An antibody Fv against a Thiomicrorhabdus (2Fe-2S)-binding protein

Let's begin with the surface that the antibody covered. On our target, a (2Fe-2S)-binding protein from Thiomicrorhabdus, it combined loops rich in cysteine and glycine, which offered exposed backbone, with helices bearing polar and charged side chains. All the structures and binding effects you will see were computed with a model rather than measured.

Here is the target: MNLHLCQKNYVQMLLGENPLICTCHHVPLDQLLEQLPENPQQESVEEMVHRVQKTTGASTGCGNCLSRVQGVVECYRLKPEIFKET

And here is the starting Fv: VH: QVQLQQSGPRLVRPSQTLSLTCAISGDSINTVYAIWSWIRQSPSRGLEWLGRTLPYLDGRDDYAVSVKSRITVNPDTSRNQFTLQLNSVTPEDTALYYCARFGYDKSTGDDTRVYWGQGTLVTVSS VL: QSALTQPASVSGSPGQSITISCTGTSSDIGDYDSVSWYQQHPDKAPKVLLYEVSERASGVSSRFSGSKSGNTASLTISGLQAEDQADYHCSSFSSNKEIVFGGGTKLTVL

Co-folded model of the target and the binder:
Amino acid sequence: MNLHLCQKNYVQMLLGENPLICTCHHVPLDQLLEQLPENPQQESVEEMVHRVQKTTGASTGCGNCLSRVQGVVECYRLKPEIFKET
Amino acid sequence: QVQLQQSGPRLVRPSQTLSLTCAISGDSINTVYAIWSWIRQSPSRGLEWLGRTLPYLDGRDDYAVSVKSRITVNPDTSRNQFTLQLNSVTPEDTALYYCARFGYDKSTGDDTRVYWGQGTLVTVSS
Amino acid sequence: QSALTQPASVSGSPGQSITISCTGTSSDIGDYDSVSWYQQHPDKAPKVLLYEVSERASGVSSRFSGSKSGNTASLTISGLQAEDQADYHCSSFSSNKEIVFGGGTKLTVL
């Protein structure tokens, strides 16, 4: 999953498919997004990753999904509107 | 570059406590991107995960059921290191002990590399 | 005993393909896609080859591939080379939050 390319059509595809972001704790994209603040510019990437870990357990087991969690958070921070469009 | 340096005794008597230290350089033990672990390897049991600590995510330590009653993994943020304590050891605890870092490496953009300490062969005998 | 079952040894000739199996329970393998494979040369720490069943770690040759069917994961090495001679370990993140390993497989390249 290449989330650092943060593009509207790609994000919309991911929203429709709702893939697992963390396979170890079985955390899908929509559950991860529910933890992110409405205005992401007021928090650091690390603060948002921490919130996701604390509330969902994502990336706290095997560690292999940290790049995906980071990528979703970074993309949401850059372009939050594309995650909220229908 | 992340490096893990192990220290501790190589010979421990039965019933005593095995204590090993893993010093971290090139990363902070408090990063949200890392899971700090102890793994051991022996001819009879192969690789065996012992436990993990996530100091930034307080209270999220996990331990293998086989050692849970005897193990503690303690982070020390002021020294940027973490320790393994395994109580009441027997000769079956003789193994090569590794500390390891799982997770995301911001310097390479890679979350598939595990950083290992150099290994400490611990012998438990009288 | 290891939580995951691997053959103790496998062998092959240069250029051939071989497959190493890793079998566990549904709680260890079947219900999740968290199987990893490690290569370990003598006197070295293990190195990650594959994670999440089939994803190659950075810098790992496409000769290494992985799959899973039910409770059995498989590592396949195509185009065997002398440097592939090593121990291979599977692991998985179990539903009880442990990392569990197989007993390891010694690959000999003849």

Numbering runs sequentially along each chain, without an antibody scheme, and binder residues carry the label VH or VL. At the start, VH Ile35, VH Arg52 and VL Phe93 gathered around target Gly61 in the loops, while VH Val32, VH Tyr33 and VH Tyr104 lay against the helices. Each variant was compared with the best design so far, which I'll call the parent sequence.

VH Y33R + VH R60D yielded a binder predicted to grip the target far less firmly than the parent sequence. VH Tyr33 had rested against target Glu46 and Gln70, hydrogen bonding to the latter, and VH Arg60 had bonded to the backbone of target Lys54. The variant could not be placed reliably on the target, and neither change can be singled out.

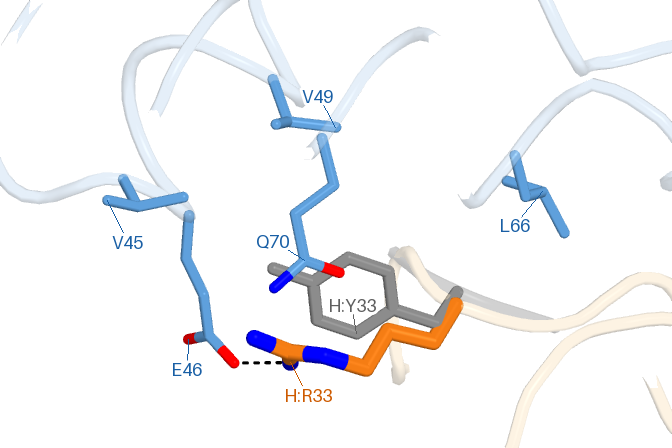
VH Y33R near target Glu46, Val49 and Gln70, with the old side chain in gray, the new one in orange and target residues in blue. Here and below, any dashes link polar atoms that lie close in one sampled model; some don't hold up in repeat predictions, and the text doesn't count them.

The VL F93Y variant was predicted to bind more tightly than the parent sequence. The ring kept its place against target Cys24, His25, Gly61 and Cys62 and added a hydrogen bond to His25. Elsewhere, VH Tyr56 gained one to target Gln53. The new hydroxyl probably supplied a polar contact at no cost in packing. This change was carried forward.

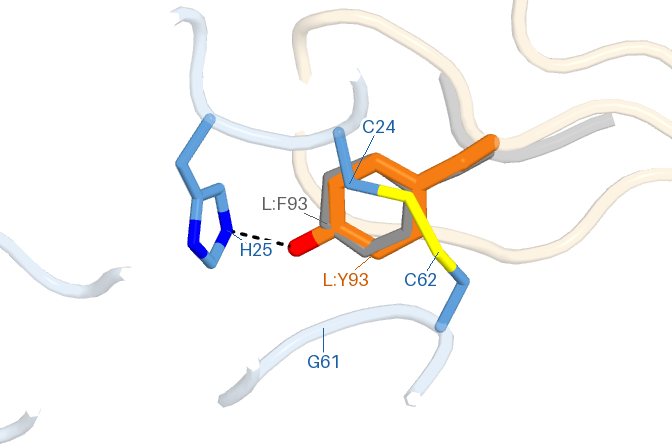
VL F93Y beside target Cys24, His25, Gly61 and Cys62.

The VH L57N variant showed reduced binding in the model. Leucine had nestled against target Lys54 and Thr60, whereas asparagine only grazed that area. The two side chains are similar in size, which suggests that the nonpolar surface of leucine was what suited this spot.

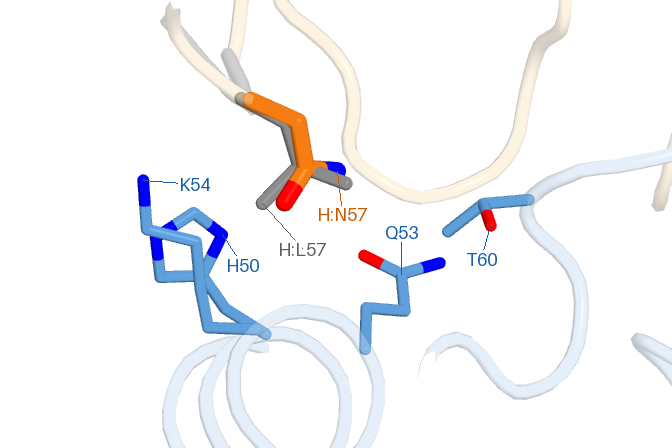
VH L57N with target His50, Gln53, Lys54 and Thr60.

The VH R60E + VL Y93Q variant was, by prediction, a far worse binder than the parent sequence. It gave up both the arginine that reached the backbone of target Lys54 and the ring that lay against the target loops. No trustworthy arrangement of the complex emerged, so we cannot say what the new side chains did.

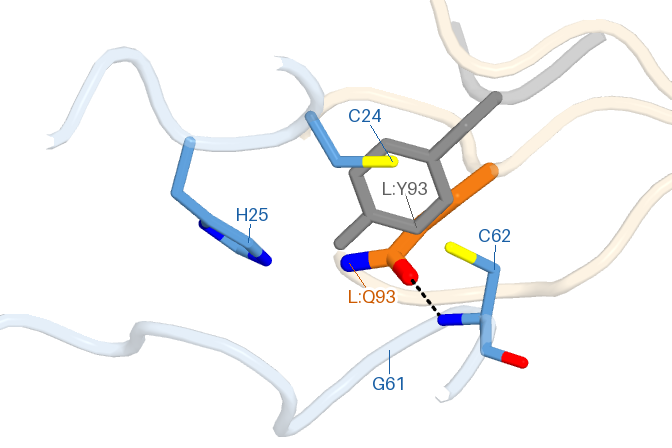
VL Y93Q with target Cys24, His25, Gly61 and Cys62.

As far as predicted binding went, VH I35N was detrimental. Isoleucine had pressed against target Thr60 and Gly61, but asparagine found no lasting contact. VH Arg52 also stopped packing against target Gly61, and new hydrogen bonds from the binder to the backbone of target Thr60 apparently did not compensate.

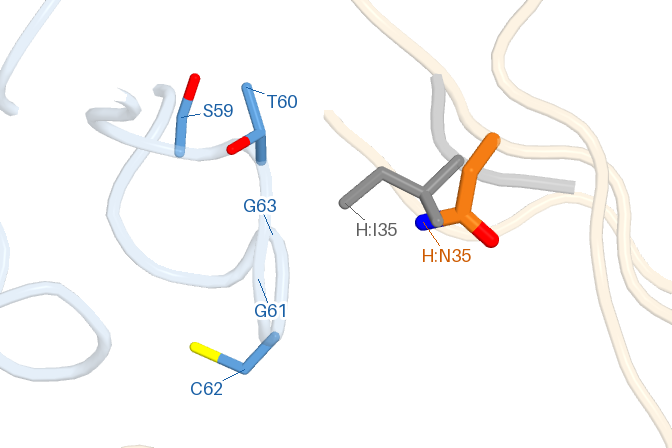
VH I35N beside the target loop from Ser59 to Gly63.

At the same position, VH I35Y gave a binder expected to hold the target far less firmly than the parent sequence. Tyrosine bonded to the backbone of target Cys62, but the isoleucine's packing was gone, as was that of VH Arg52 on target Gly61. The bulky ring may have disturbed the fit around this loop.

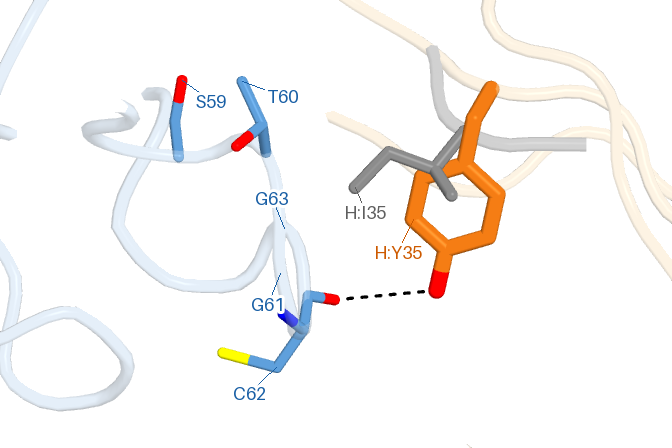
VH I35Y with target Thr60, Gly61 and Cys62.

The VH V32R variant was computed to bind far less tightly than the parent sequence. Valine had sat against target His50, with its backbone hydrogen bonded to target Gln53. A long, charged side chain may not fit so close to the helix, though the model gave no dependable structure in which to check that.

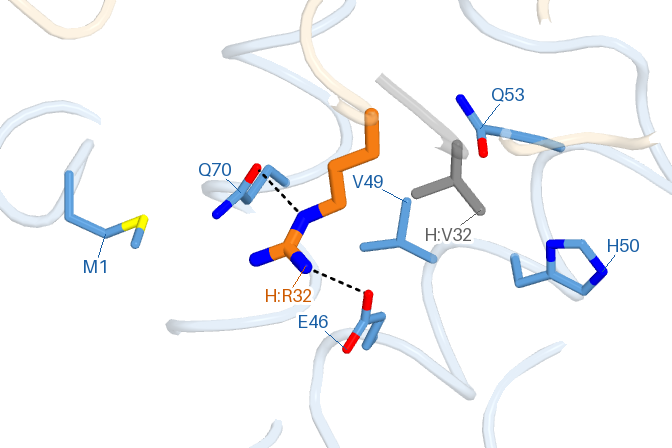
VH V32R with target Glu46, Val49, His50 and Gln53.

The VH Y33F + VL Y51T variant showed greatly reduced predicted binding. One change removed the hydroxyl from a tyrosine that had bonded to target Gln70, and the other removed a ring lying against target Asn64. The binder's position became uncertain, and either loss, or both, could have been responsible.

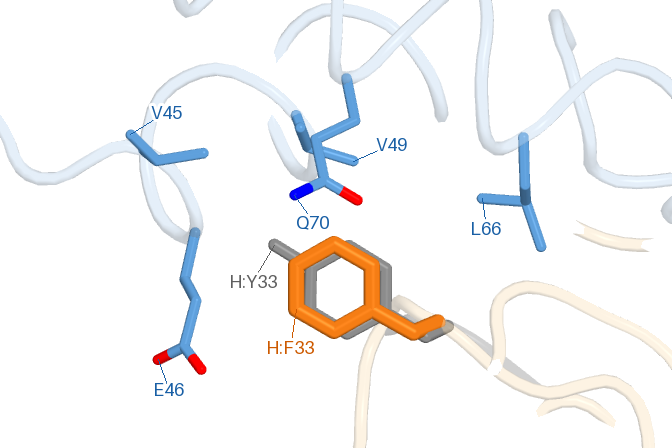
VH Y33F near target Glu46, Val49 and Gln70.

The VH I35Q variant was modelled as a worse binder than the parent sequence. Glutamine traded the isoleucine's packing for hydrogen bonds to the backbone of target Ser59 and Gly61, and VH Arg52 again lost its packing. Taken together, asparagine, tyrosine and glutamine suggest that a snug nonpolar fit mattered more here than added hydrogen bonds.

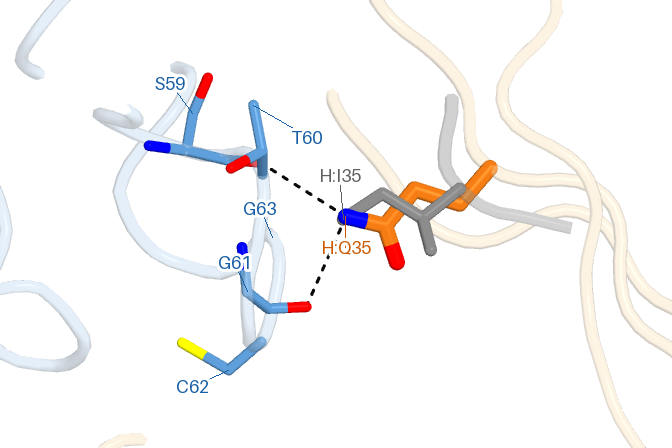
VH I35Q with target Ser59, Thr60 and Gly61.

For computed binding, VH R60L was harmful. Arginine had donated a hydrogen bond to the backbone of target Lys54, which a leucine side chain cannot do, and leucine made no consistent contact instead. VL Glu52 also lost a bond to target Thr23. Arginine's reach and polar tip therefore seemed useful.

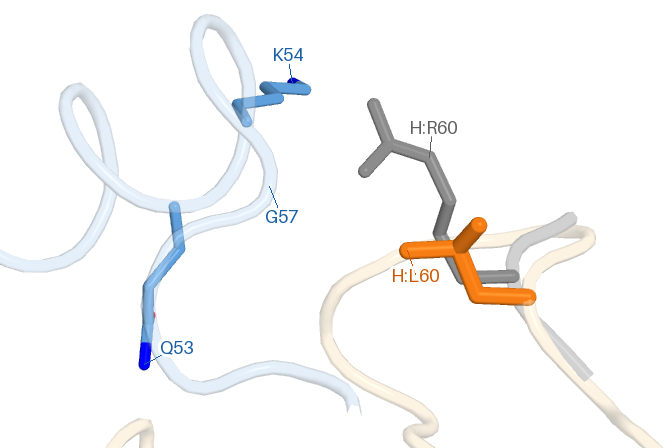
VH R60L with target Gln53, Lys54 and Gly57.

VH R52K + VH L57F produced a binder predicted to grip far less firmly than the parent sequence. Lysine bonded to the backbone of target Thr60 and Gly61 but lacked arginine's packing on Gly61, while phenylalanine covered much the same patch as leucine. Farther off, VH Asp111 lost its hydrogen bonds to target Ser67, and VH Tyr56 its bond to target His50. The interface may have shifted, though the local contacts alone hardly explain so large a drop.

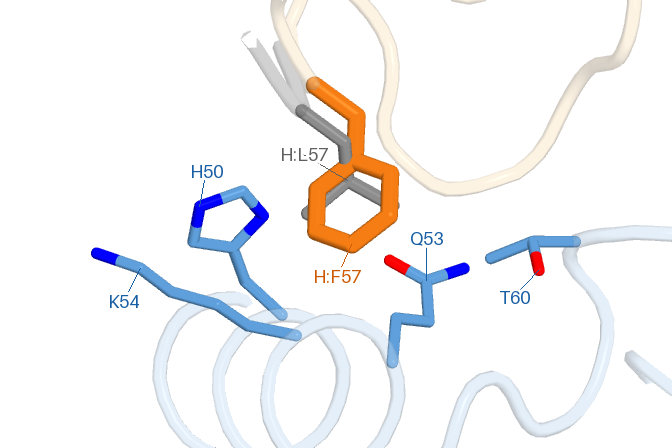
VH L57F with target His50, Gln53, Lys54 and Thr60.

The VL E52Q variant was expected to bind about as tightly as the parent sequence. Glutamate had made a salt bridge with target Arg68 and a hydrogen bond to target Thr23, while glutamine merely brushed them. Perhaps those contacts earned little more than it cost to draw a charged group out of water. The change was not kept.

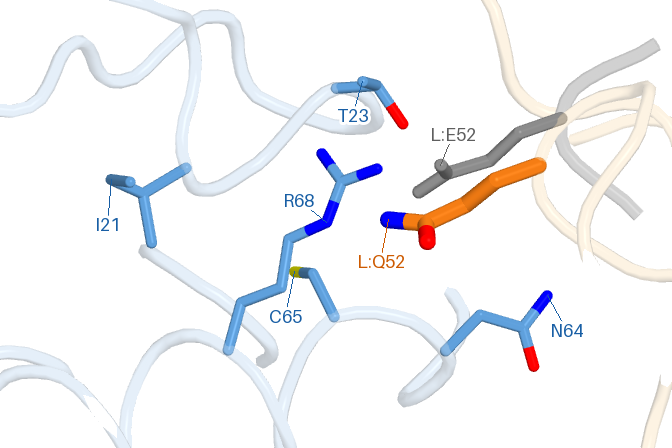
VL E52Q with target Thr23, Asn64, Cys65 and Arg68.

The VH R60L + VH Y104G variant showed sharply reduced binding in the model. Leucine touched target Thr60 in place of arginine's backbone bond, and glycine left nothing where tyrosine had covered target Leu66, Ser67 and Gln70. VH Val32 also lost its hold on the helix. Because VH R60L alone had cost less, losing the ring probably added to the damage.

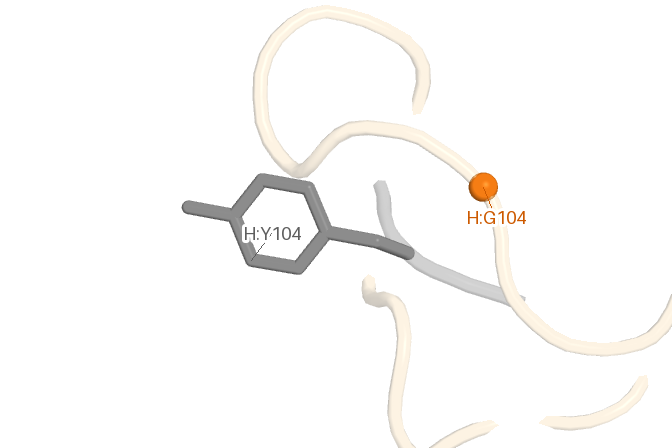
VH Y104G, with the old binder laid onto the new pose and no target residue close enough to be drawn.

The VH R113M + VL Y93L variant was a far poorer predicted binder than the parent sequence. VH Arg113 had made no regular contact with the target, whereas VL Tyr93 had packed against the loops and bonded to target His25. Losing that ring is a tempting explanation, but the complex could not be modelled with confidence, and the arginine might have supported its own loop.

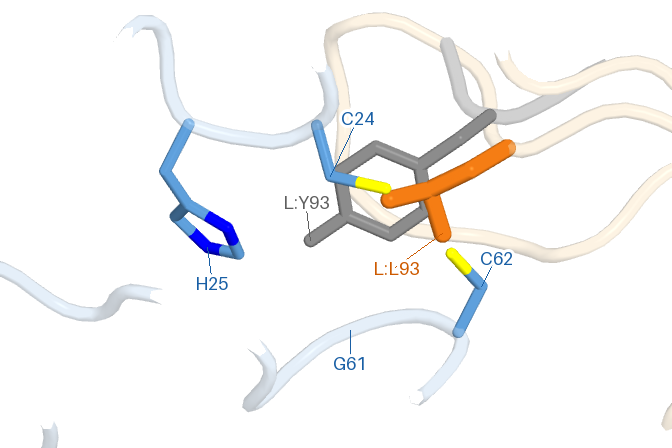
VL Y93L with target Cys24, His25, Gly61 and Cys62.

In terms of predicted binding, VH D111Q + VL E52H was beneficial. Glutamine gave up the aspartate's contacts with target Asn64 and Ser67 and made no stable ones of its own. Histidine replaced the glutamate's contacts by packing against target Asn64 and Cys65 and hydrogen bonding to target Arg68. Meanwhile, VL Ser36 bonded to target Asn64, and VL Glu55 took over the salt bridge with target Arg68. This rearrangement may explain the gain, but neither change can take the credit alone. Both were carried forward.

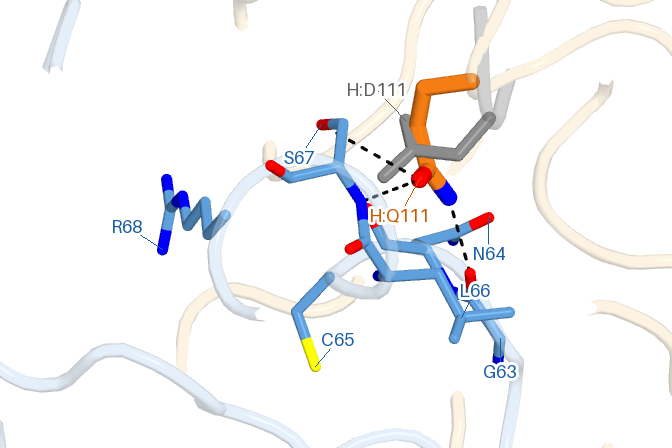
VH D111Q with target Asn64, Ser67 and Arg68.

That brings us to the best design overall, VL F93Y + VH D111Q + VL E52H. It was predicted to bind far better than the starting Fv, and its interface was modelled with confidence.

Here is its sequence: VH: QVQLQQSGPRLVRPSQTLSLTCAISGDSINTVYAIWSWIRQSPSRGLEWLGRTLPYLDGRDDYAVSVKSRITVNPDTSRNQFTLQLNSVTPEDTALYYCARFGYDKSTGDQTRVYWGQGTLVTVSS VL: QSALTQPASVSGSPGQSITISCTGTSSDIGDYDSVSWYQQHPDKAPKVLLYHVSERASGVSSRFSGSKSGNTASLTISGLQAEDQADYHCSSYSSNKEIVFGGGTKLTVL

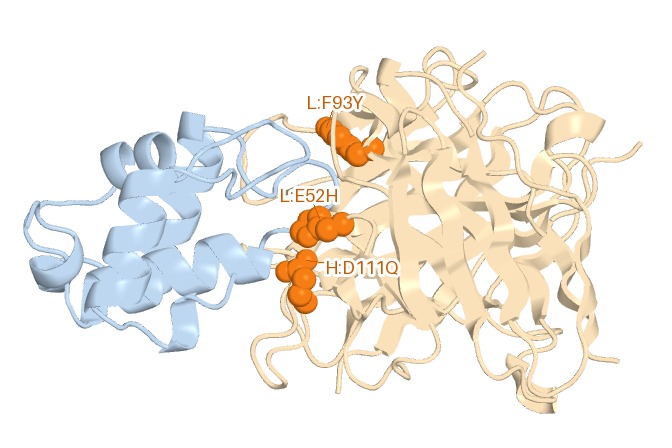
The whole final complex, with the target in pale blue, the binder in pale orange and the side chains that differ from the start as orange spheres.

So what did this target want from a binder? At its loops, the predictions favored close packing, with a branched nonpolar isoleucine at VH 35, leucine at VH 57, and an aromatic ring at VL 93, best of all a tyrosine able to bond to target His25. VH Arg52 lay against the same loops, though it was only ever changed in a pair.

Along the helices, they favored a small valine at VH 32 and, on the evidence of paired changes, tyrosines at VH 33 and VH 104. Arginine was preferred at VH 60, although its contact did not persist in the final model. Near target Asn64 and Arg68, a negative charge at VL 52 was dispensable, and histidine there was favored together with glutamine at VH 111.

The predictions argued against putting a long, charged residue at VH 32, stripping rings from the interface, or replacing the nonpolar side chains at VH 35 and VH 57 with polar ones. Around these loops, they favored a new hydrogen bond when the existing packing stayed in place.